Mutations in a nanobody designed against a Pseudovibrio regulator

Target sequence (the regulator, or possibly one domain of it): MTQENERKLSDLIDNGEEPIVYVIVGRGWEEDEGEAEDAIPFNIILTAVDDDSAIRRSLEALGEQGYASAELDQIGLVTEEPDEPTLADAYRDALAGNVAIISFKEG

Starting nanobody sequence: EVKLVESGGGLVQPGGSLRLSCAASGSLLLFSTNGWYRQTPGKQRDLVADISIEGNTYYGDSVKGRFTISRDNTKNTVYLQMNSLKPEDTAVYYCYGMTSSKRVYWGQGTQVTVSS

Here is the predicted structure of the unmutated complex.
Amino acid sequence: MTQENERKLSDLIDNGEEPIVYVIVGRGWEEDEGEAEDAIPFNIILTAVDDDSAIRRSLEALGEQGYASAELDQIGLVTEEPDEPTLADAYRDALAGNVAIISFKEG
Amino acid sequence: EVKLVESGGGLVQPGGSLRLSCAASGSLLLFSTNGWYRQTPGKQRDLVADISIEGNTYYGDSVKGRFTISRDNTKNTVYLQMNSLKPEDTAVYYCYGMTSSKRVYWGQGTQVTVSS
Repeated sequence: MTQENERKLSDLIDNGEEPIVYVIVGRGWEEDEGEAEDAIPFNIILTAVDDDSAIRRSLEALGEQGYASAELDQIGLVTEEPDEPTLADAYRDALAGNVAIISFKEG
Repeated sequence: EVKLVESGGGLVQPGGSLRLSCAASGSLLLFSTNGWYRQTPGKQRDLVADISIEGNTYYGDSVKGRFTISRDNTKNTVYLQMNSLKPEDTAVYYCYGMTSSKRVYWGQGTQVTVSS
């Protein structure tokens, strides 16, 4: 538990900043012992108060997807709505408090 | 290959206690974080508790003060001690482990039923 975990959305609003959204980029395997090429890439877009909370919410969401294992490759902040329509929709869902998962199962 | 296997689930009366175990097929030292989440029928999965390799713990609000997570590196097992159980704690409990490189593994789950 850190001092940074105590920062709140109200602090960001008071400073005139837009709310901060996390993106978690990763890969999941539906089977035990999957090869690297069997991985299903995903993006998770959600809101959280810190990195630890973002990871915890990601794990809840990924567990519901039924993956046997996963790898969280990058954890980043998204400070404005993306241009790409699918990502823009996910960003808006995240601001509404939902967890958006975009899976890239097929080309 | 890393596997996590839960045990210790069962039927218990309200106010009772259970201890869940999560045995790792390899060394727990591979994991920087271990934890538990649960799935209740008709509800979303909740993160129940986790513990870092350094011993730092986190608990969901609904279980704070009643549940205790611990980690025994010599037995390669993570434990969830559940006290003062309530019917709303009825769920399938899944353990997980996350490495320092953020590779995550899930167990298959163990059923806990709290009913009179």

The site on the target comprised a helix running from Ile55 to Glu64 and a strand from Ala68 to Leu72, with Trp29 alongside. The binder's CDR3 paired backbone to backbone with the strand, while CDR2 and several framework residues faced the helix. Residues are numbered sequentially along each chain, without an antibody numbering scheme. All complexes were modelled, so both structures and binding outcomes are predictions rather than measurements.

Mutant 1. With Tyr58Arg applied to the starting design, predicted binding was greatly reduced. The CDR2 tyrosine had packed against target Arg56. The arginine kept that contact and formed a salt bridge with target Asp52, but it also placed a positive charge beside Arg56, and the repulsion probably outweighed the gain.

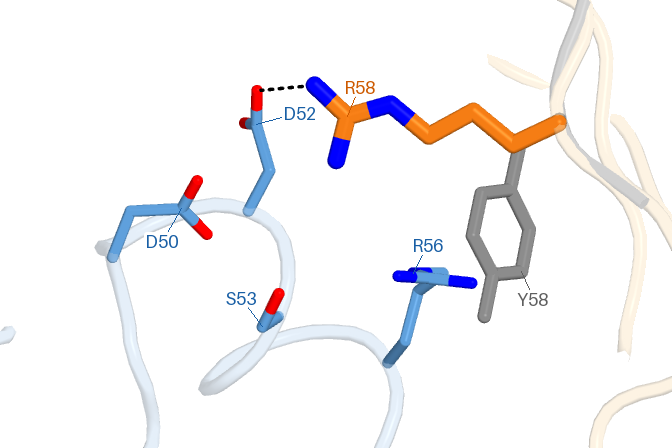
Tyr58Arg near target Asp52 and Arg56, with the old side chain in gray, the new one in orange and target residues in blue. Here and below, any dashes link polar atoms that lie close in one sampled model; the text counts only contacts that most of the models share.

Mutant 2. Asp50Ile was evaluated next, and the result was a far looser predicted binder than the starting design. Binder Asp50, in CDR2, had formed a salt bridge with target Arg56, which isoleucine cannot do. The mutant could not be placed reliably on the target, so its contacts were unknown.

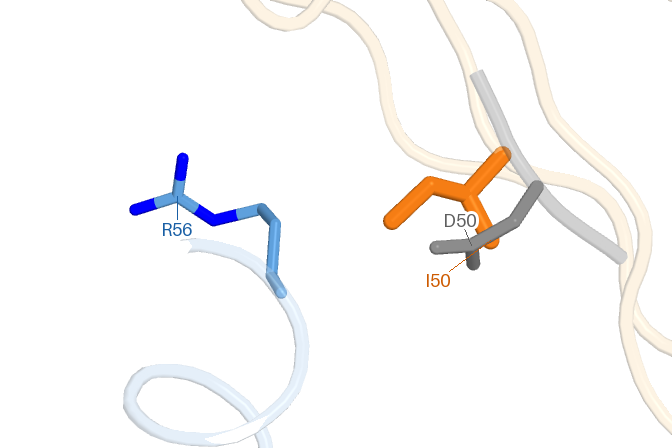
Asp50Ile with target Arg56.

Mutant 3. Grafting Asp50Ser onto the starting design sharply loosened its predicted grip. Serine is small and polar but uncharged, and the binding mode again became uncertain. Polarity alone apparently could not replace the salt bridge to target Arg56.

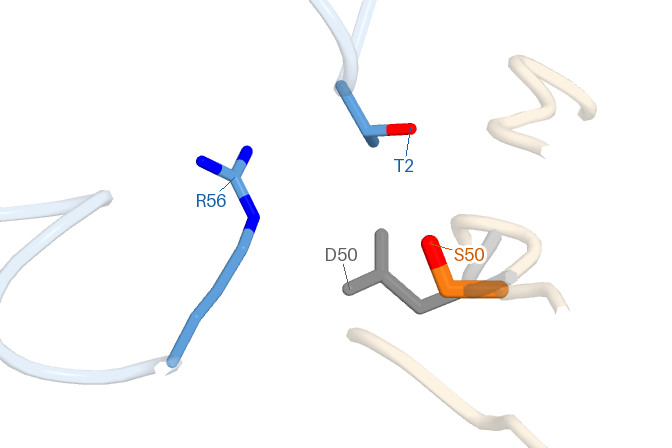
Asp50Ser with target Thr2 and Arg56.

Mutant 4. Once Tyr105Trp was introduced, the nanobody became a tighter predicted binder, and this mutant became the best design so far. Both rings at this CDR3 position lay against target Ser69. Elsewhere, binder framework Tyr37 gained a hydrogen bond to the backbone of target Arg56 and contacts with Leu59 and Glu60. The larger ring may have helped indirectly, by changing how the binder sat against the helix.

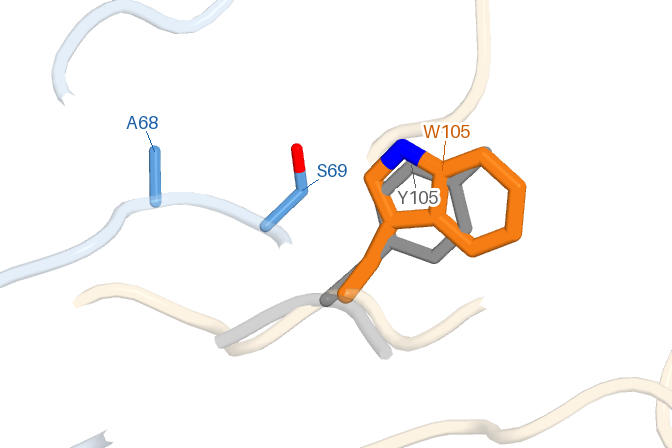
Tyr105Trp with target Ala68 and Ser69.

Mutant 5. With Tyr58Phe+Lys102Tyr applied, predicted binding was enhanced, and both mutations were carried forward. Phe58 stayed against target Arg56 but lacked a contact with Gln3 that the tyrosine made in the preceding best design. In CDR3, Tyr102 kept the lysine's contacts with target Ile55 and Leu72, including the backbone hydrogen bond to Leu72, and also reached Ile75. An aromatic ring plausibly suited this hydrophobic patch, although the gain could not be assigned to either mutation alone.

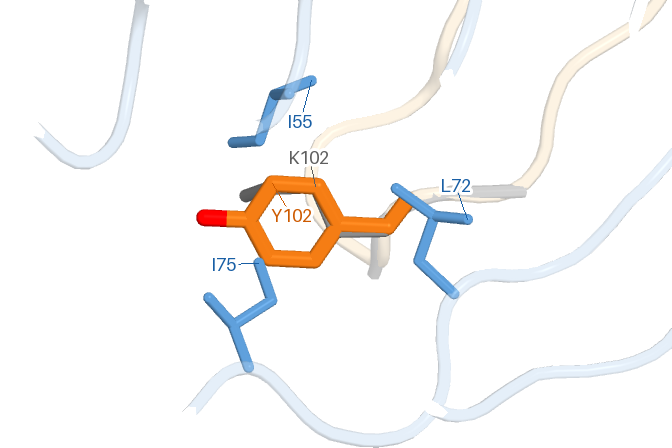
Lys102Tyr with target Ile55, Leu72 and Ile75.

Mutant 6. The pair Asp50Ser+Val104Leu gave a far looser predicted binder than the best design so far. Binder Asp50 had bridged to target Arg56, while Val104 in CDR3 had rested on Leu59 and made a backbone hydrogen bond with Ala70. No dependable placement emerged for the mutant. Asp50Ser alone had already caused a large loss, so the effect of the leucine remained unknown.

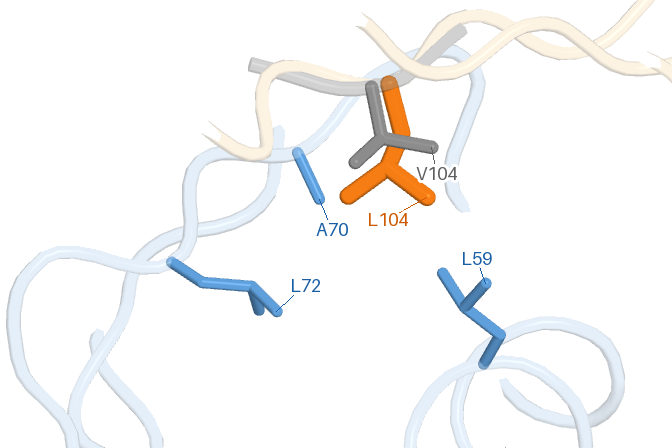
Val104Leu with target Leu59, Ala70 and Leu72.

Mutant 7. Grafting Thr33Val onto the best design so far left its predicted grip about the same, and the mutation was not kept. Neither side chain at this CDR1 position made lasting contact with the target.

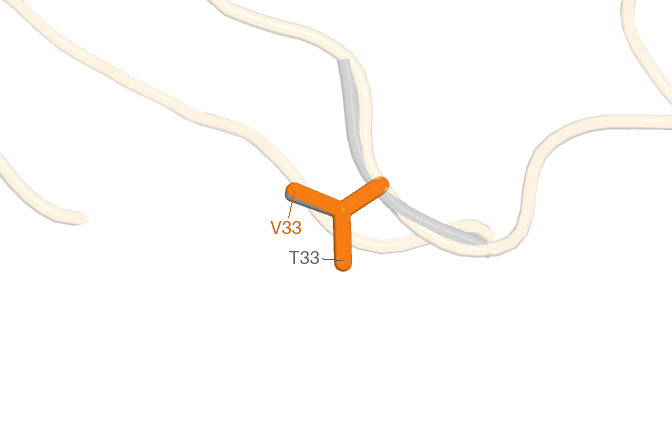
Thr33Val, with no target residue near enough to be drawn.

Mutant 8. Once Leu30Gly was introduced, the binder was predicted to be neither appreciably tighter nor weaker, and leucine was retained. This CDR1 position also had no consistent target contact before or after, which probably explains why a whole side chain was dispensable.

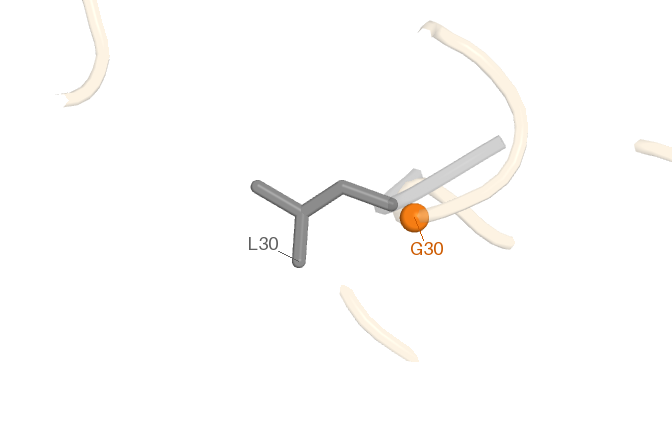
Leu30Gly, with no target residue in drawing range.

Mutant 9. With Trp105Asp applied, predicted binding was reduced. Where the tryptophan had lain against target Ser69, the aspartate only grazed Ala68 and Ser69. Neighbouring binder Arg103 also lost its contact with target Trp29 and its hydrogen bonds to Ser69 and the Ala70 backbone. A large ring at position 105 may therefore help hold the arginine in place.

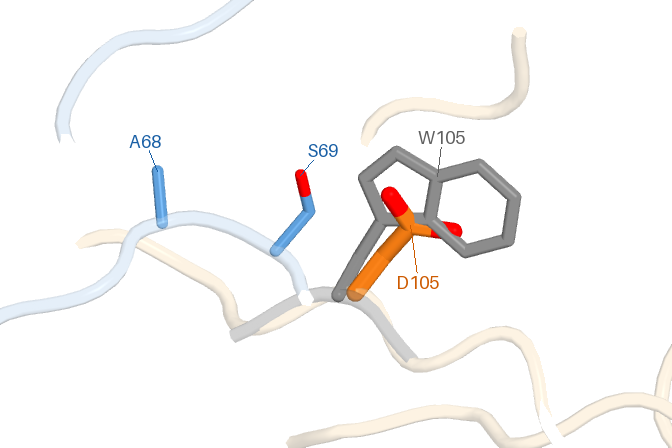
Trp105Asp with target Ala68 and Ser69.

Mutant 10. Evaluation of Arg103Trp gave a far looser predicted binder than the best design so far. The CDR3 arginine had packed against target Trp29 and Glu71 and hydrogen-bonded to Ser69 and the Ala70 backbone. Tryptophan preserved the packing but exchanged those bonds for one to Glu71. The lost bonds, and perhaps the positive charge on this acidic target, appeared to matter more than bulk.

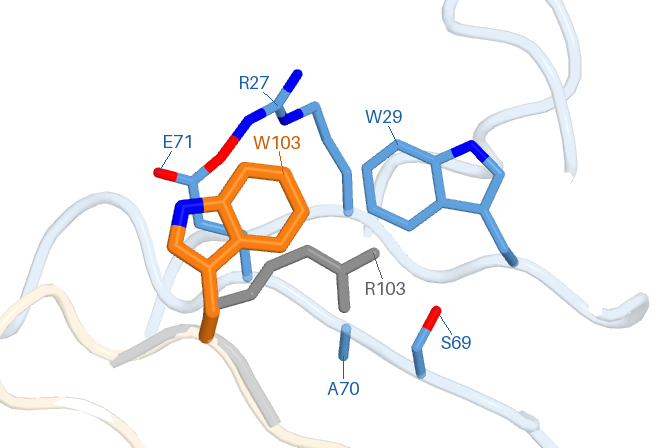
Arg103Trp with target Trp29, Ser69, Ala70 and Glu71.

Mutant 11. Grafting Arg103Tyr onto the best design so far greatly loosened its predicted grip. Tyrosine touched target Glu71 and hydrogen-bonded to it, but lost the arginine's interactions with Trp29, Ser69 and Ala70. Again, a bond to Glu71 did not appear to compensate.

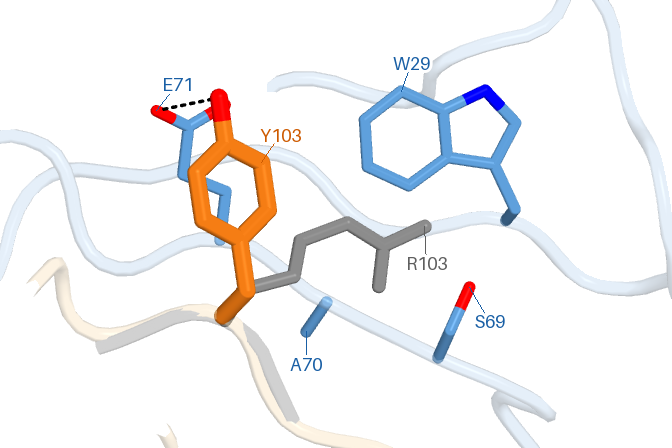
Arg103Tyr with target Trp29, Ser69, Ala70 and Glu71.

Mutant 12. Once Arg103Leu was introduced, the nanobody became a weaker predicted binder. Leucine, which has no polar group, retained only the packing against target Glu71. The loss was smaller than with tryptophan or tyrosine, a difference the contacts did not explain.

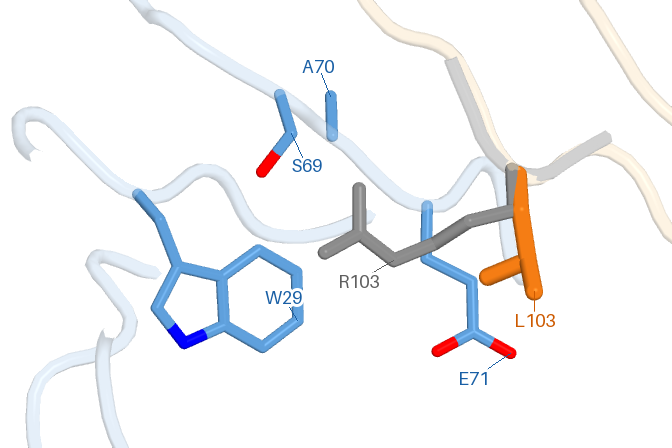
Arg103Leu with target Trp29, Ser69, Ala70 and Glu71.

Mutant 13. With Phe58Trp applied, predicted binding was reduced. Both rings packed against target Arg56, so the contacts offered no clear cause. The larger indole may have fitted less well over the arginine.

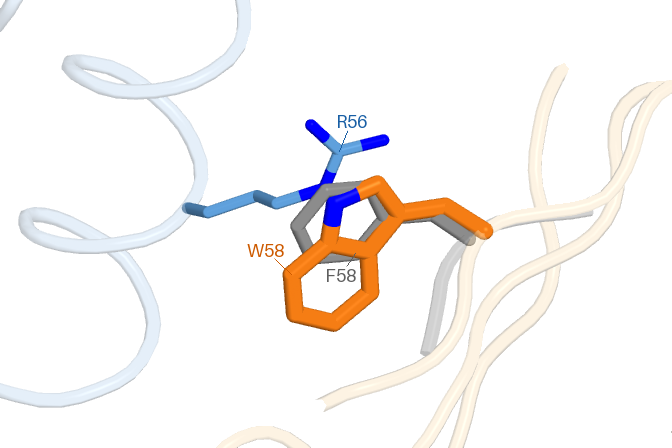
Phe58Trp with target Arg56.

Mutant 14. Tyr96Met was evaluated next and gave a tighter predicted binder, which became the best design so far. At the base of CDR3, methionine kept the tyrosine's contact with target Leu59. Binder Met98 now reached Leu59 too, while Tyr37 lost its hydrogen bond to the target Arg56 backbone. The slimmer, flexible side chain may have allowed closer hydrophobic packing around Leu59.

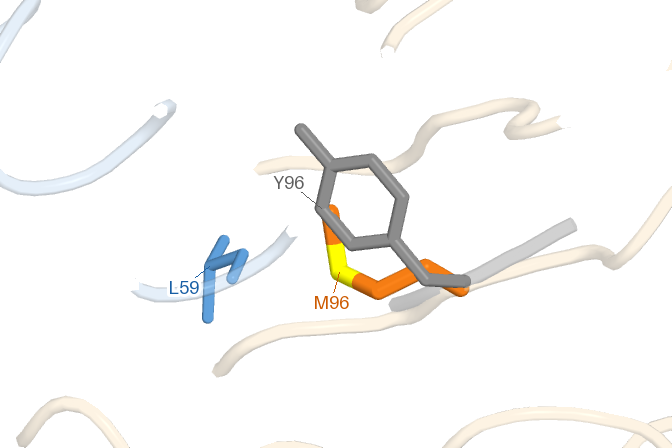
Tyr96Met with target Leu59.

Mutant 15. Grafting Asp50Gly+Arg103His onto the best design so far severely loosened its predicted grip. Glycine gave up the salt bridge to target Arg56 and made no stable contact. Histidine touched only target Glu71, losing Trp29, Ser69 and Ala70. Both positions had been sensitive on their own, and their shares in this loss could not be separated.

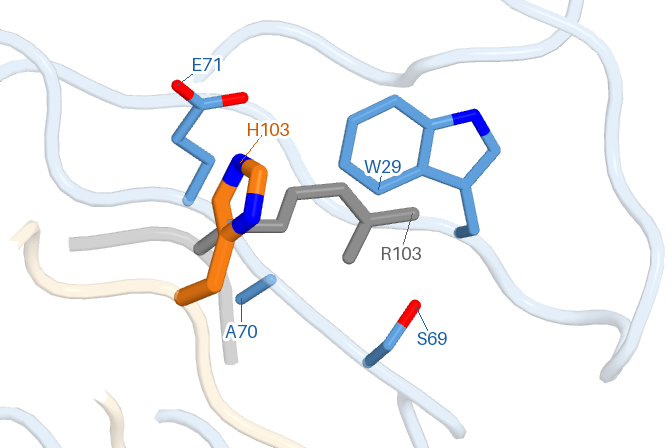
Arg103His with target Trp29, Ser69, Ala70 and Glu71.

Mutant 16. Once Phe58Gln was introduced, the binder was predicted to be weaker. Glutamine still touched target Arg56, so no lost contact accounted for the result. An aromatic face can interact favorably with arginine's charged group, and the amide was probably a poorer partner.

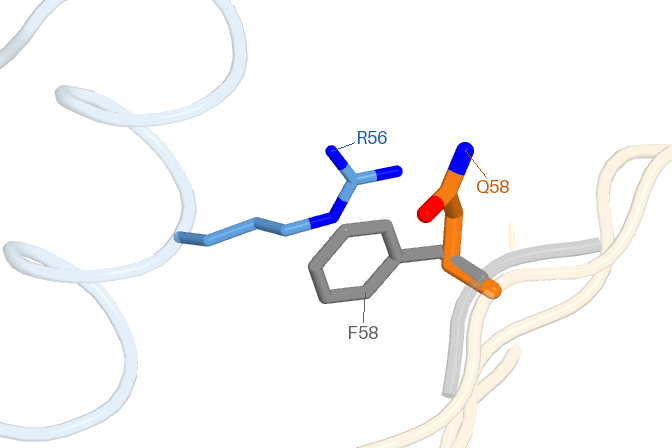
Phe58Gln with target Arg56.

Mutant 17. With Arg103Met applied, predicted binding was reduced. Like leucine, methionine kept the contact with target Glu71 but none with Trp29, Ser69 or Ala70. A long, flexible chain was apparently insufficient without arginine's charged, hydrogen-bonding tip.

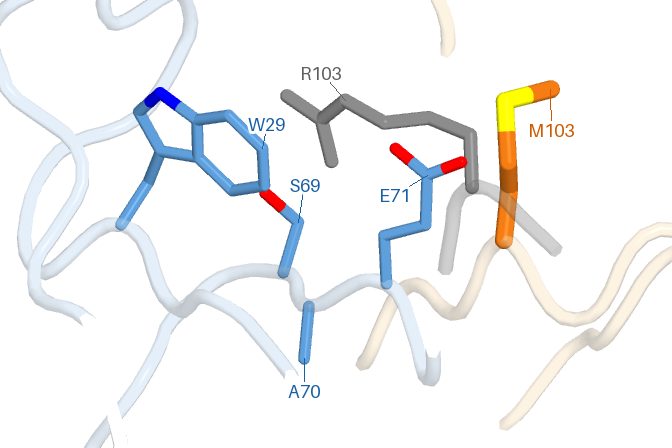
Arg103Met with target Trp29, Ser69, Ala70 and Glu71.

Mutant 18. Asp50His gave a far looser predicted binder than the best design so far. Histidine lay against target Arg56 but formed no salt bridge. Together with the other substitutions at this position, this suggested that the negative charge was what counted.

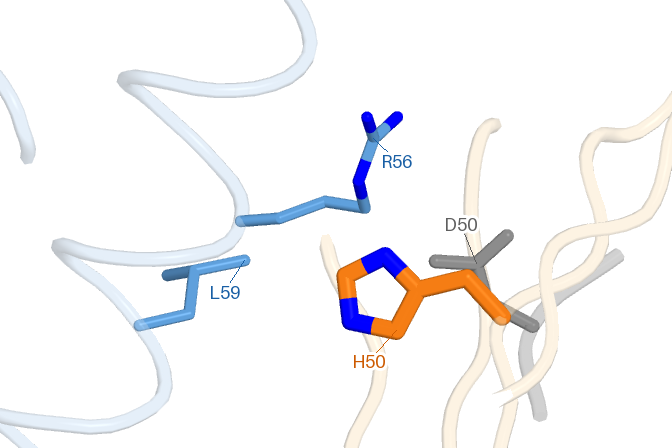
Asp50His with target Arg56 and Leu59.

Mutant 19. Grafting Val104Ile onto the best design so far left its predicted grip essentially unchanged, and valine was retained. Isoleucine kept the contact with target Leu59 and the backbone bond to Ala70, and added packing against Ala70 and Leu72. Binder Met98, however, lost touch with Leu59, which may have offset the gain.

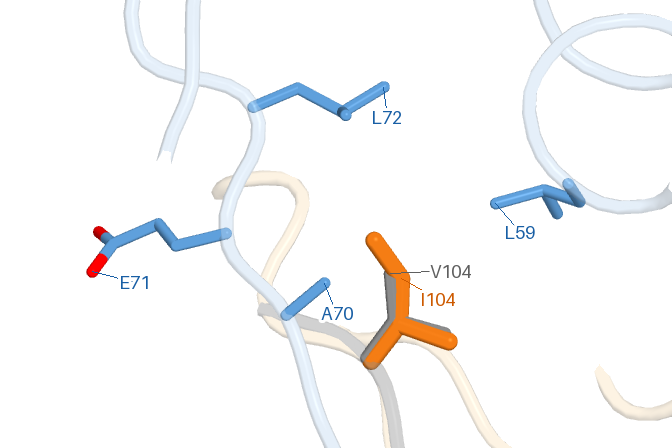
Val104Ile with target Leu59, Ala70 and Leu72.

The best design overall was mutant 14, carrying Tyr58Phe+Tyr96Met+Lys102Tyr+Tyr105Trp. It had a confidently modelled interface and was predicted to bind far better than the starting design.

Final nanobody sequence: EVKLVESGGGLVQPGGSLRLSCAASGSLLLFSTNGWYRQTPGKQRDLVADISIEGNTFYGDSVKGRFTISRDNTKNTVYLQMNSLKPEDTAVYYCMGMTSSYRVWWGQGTQVTVSS

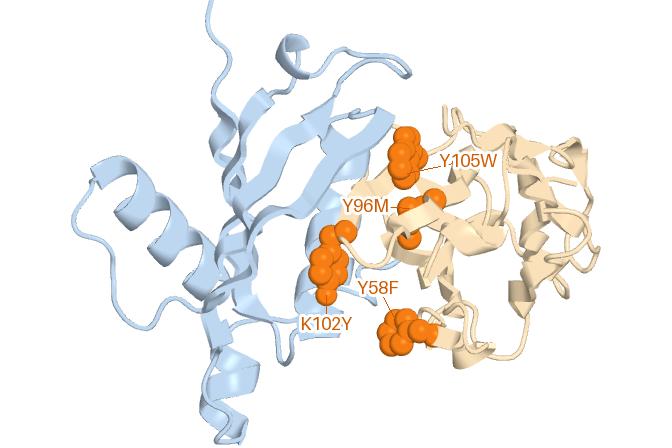
The final complex, with the target in pale blue, the binder in pale orange and the side chains that differ from the start as orange spheres.

The predictions favored a binder with aspartate at position 50 to pair with target Arg56, and arginine at 103 to cover target Trp29 and hydrogen-bond to Ser69 and Ala70. Around these, they favored hydrophobic side chains: methionine at 96 and valine or isoleucine at 104 against target Leu59, and tryptophan at 105 over Ser69. Phenylalanine at 58, against target Arg56, and tyrosine at 102, against Ile55, Leu72 and Ile75, were favored as a pair. Binder residues 102, 104 and 106 made backbone hydrogen bonds to the target strand, and framework Trp106 spanned strand and helix, although it was never varied. The two CDR1 positions tested made little difference. The changes to avoid, according to the models, were loss of binder Asp50 or Arg103, aspartate at 105, and tryptophan, glutamine or especially a positive charge at 58.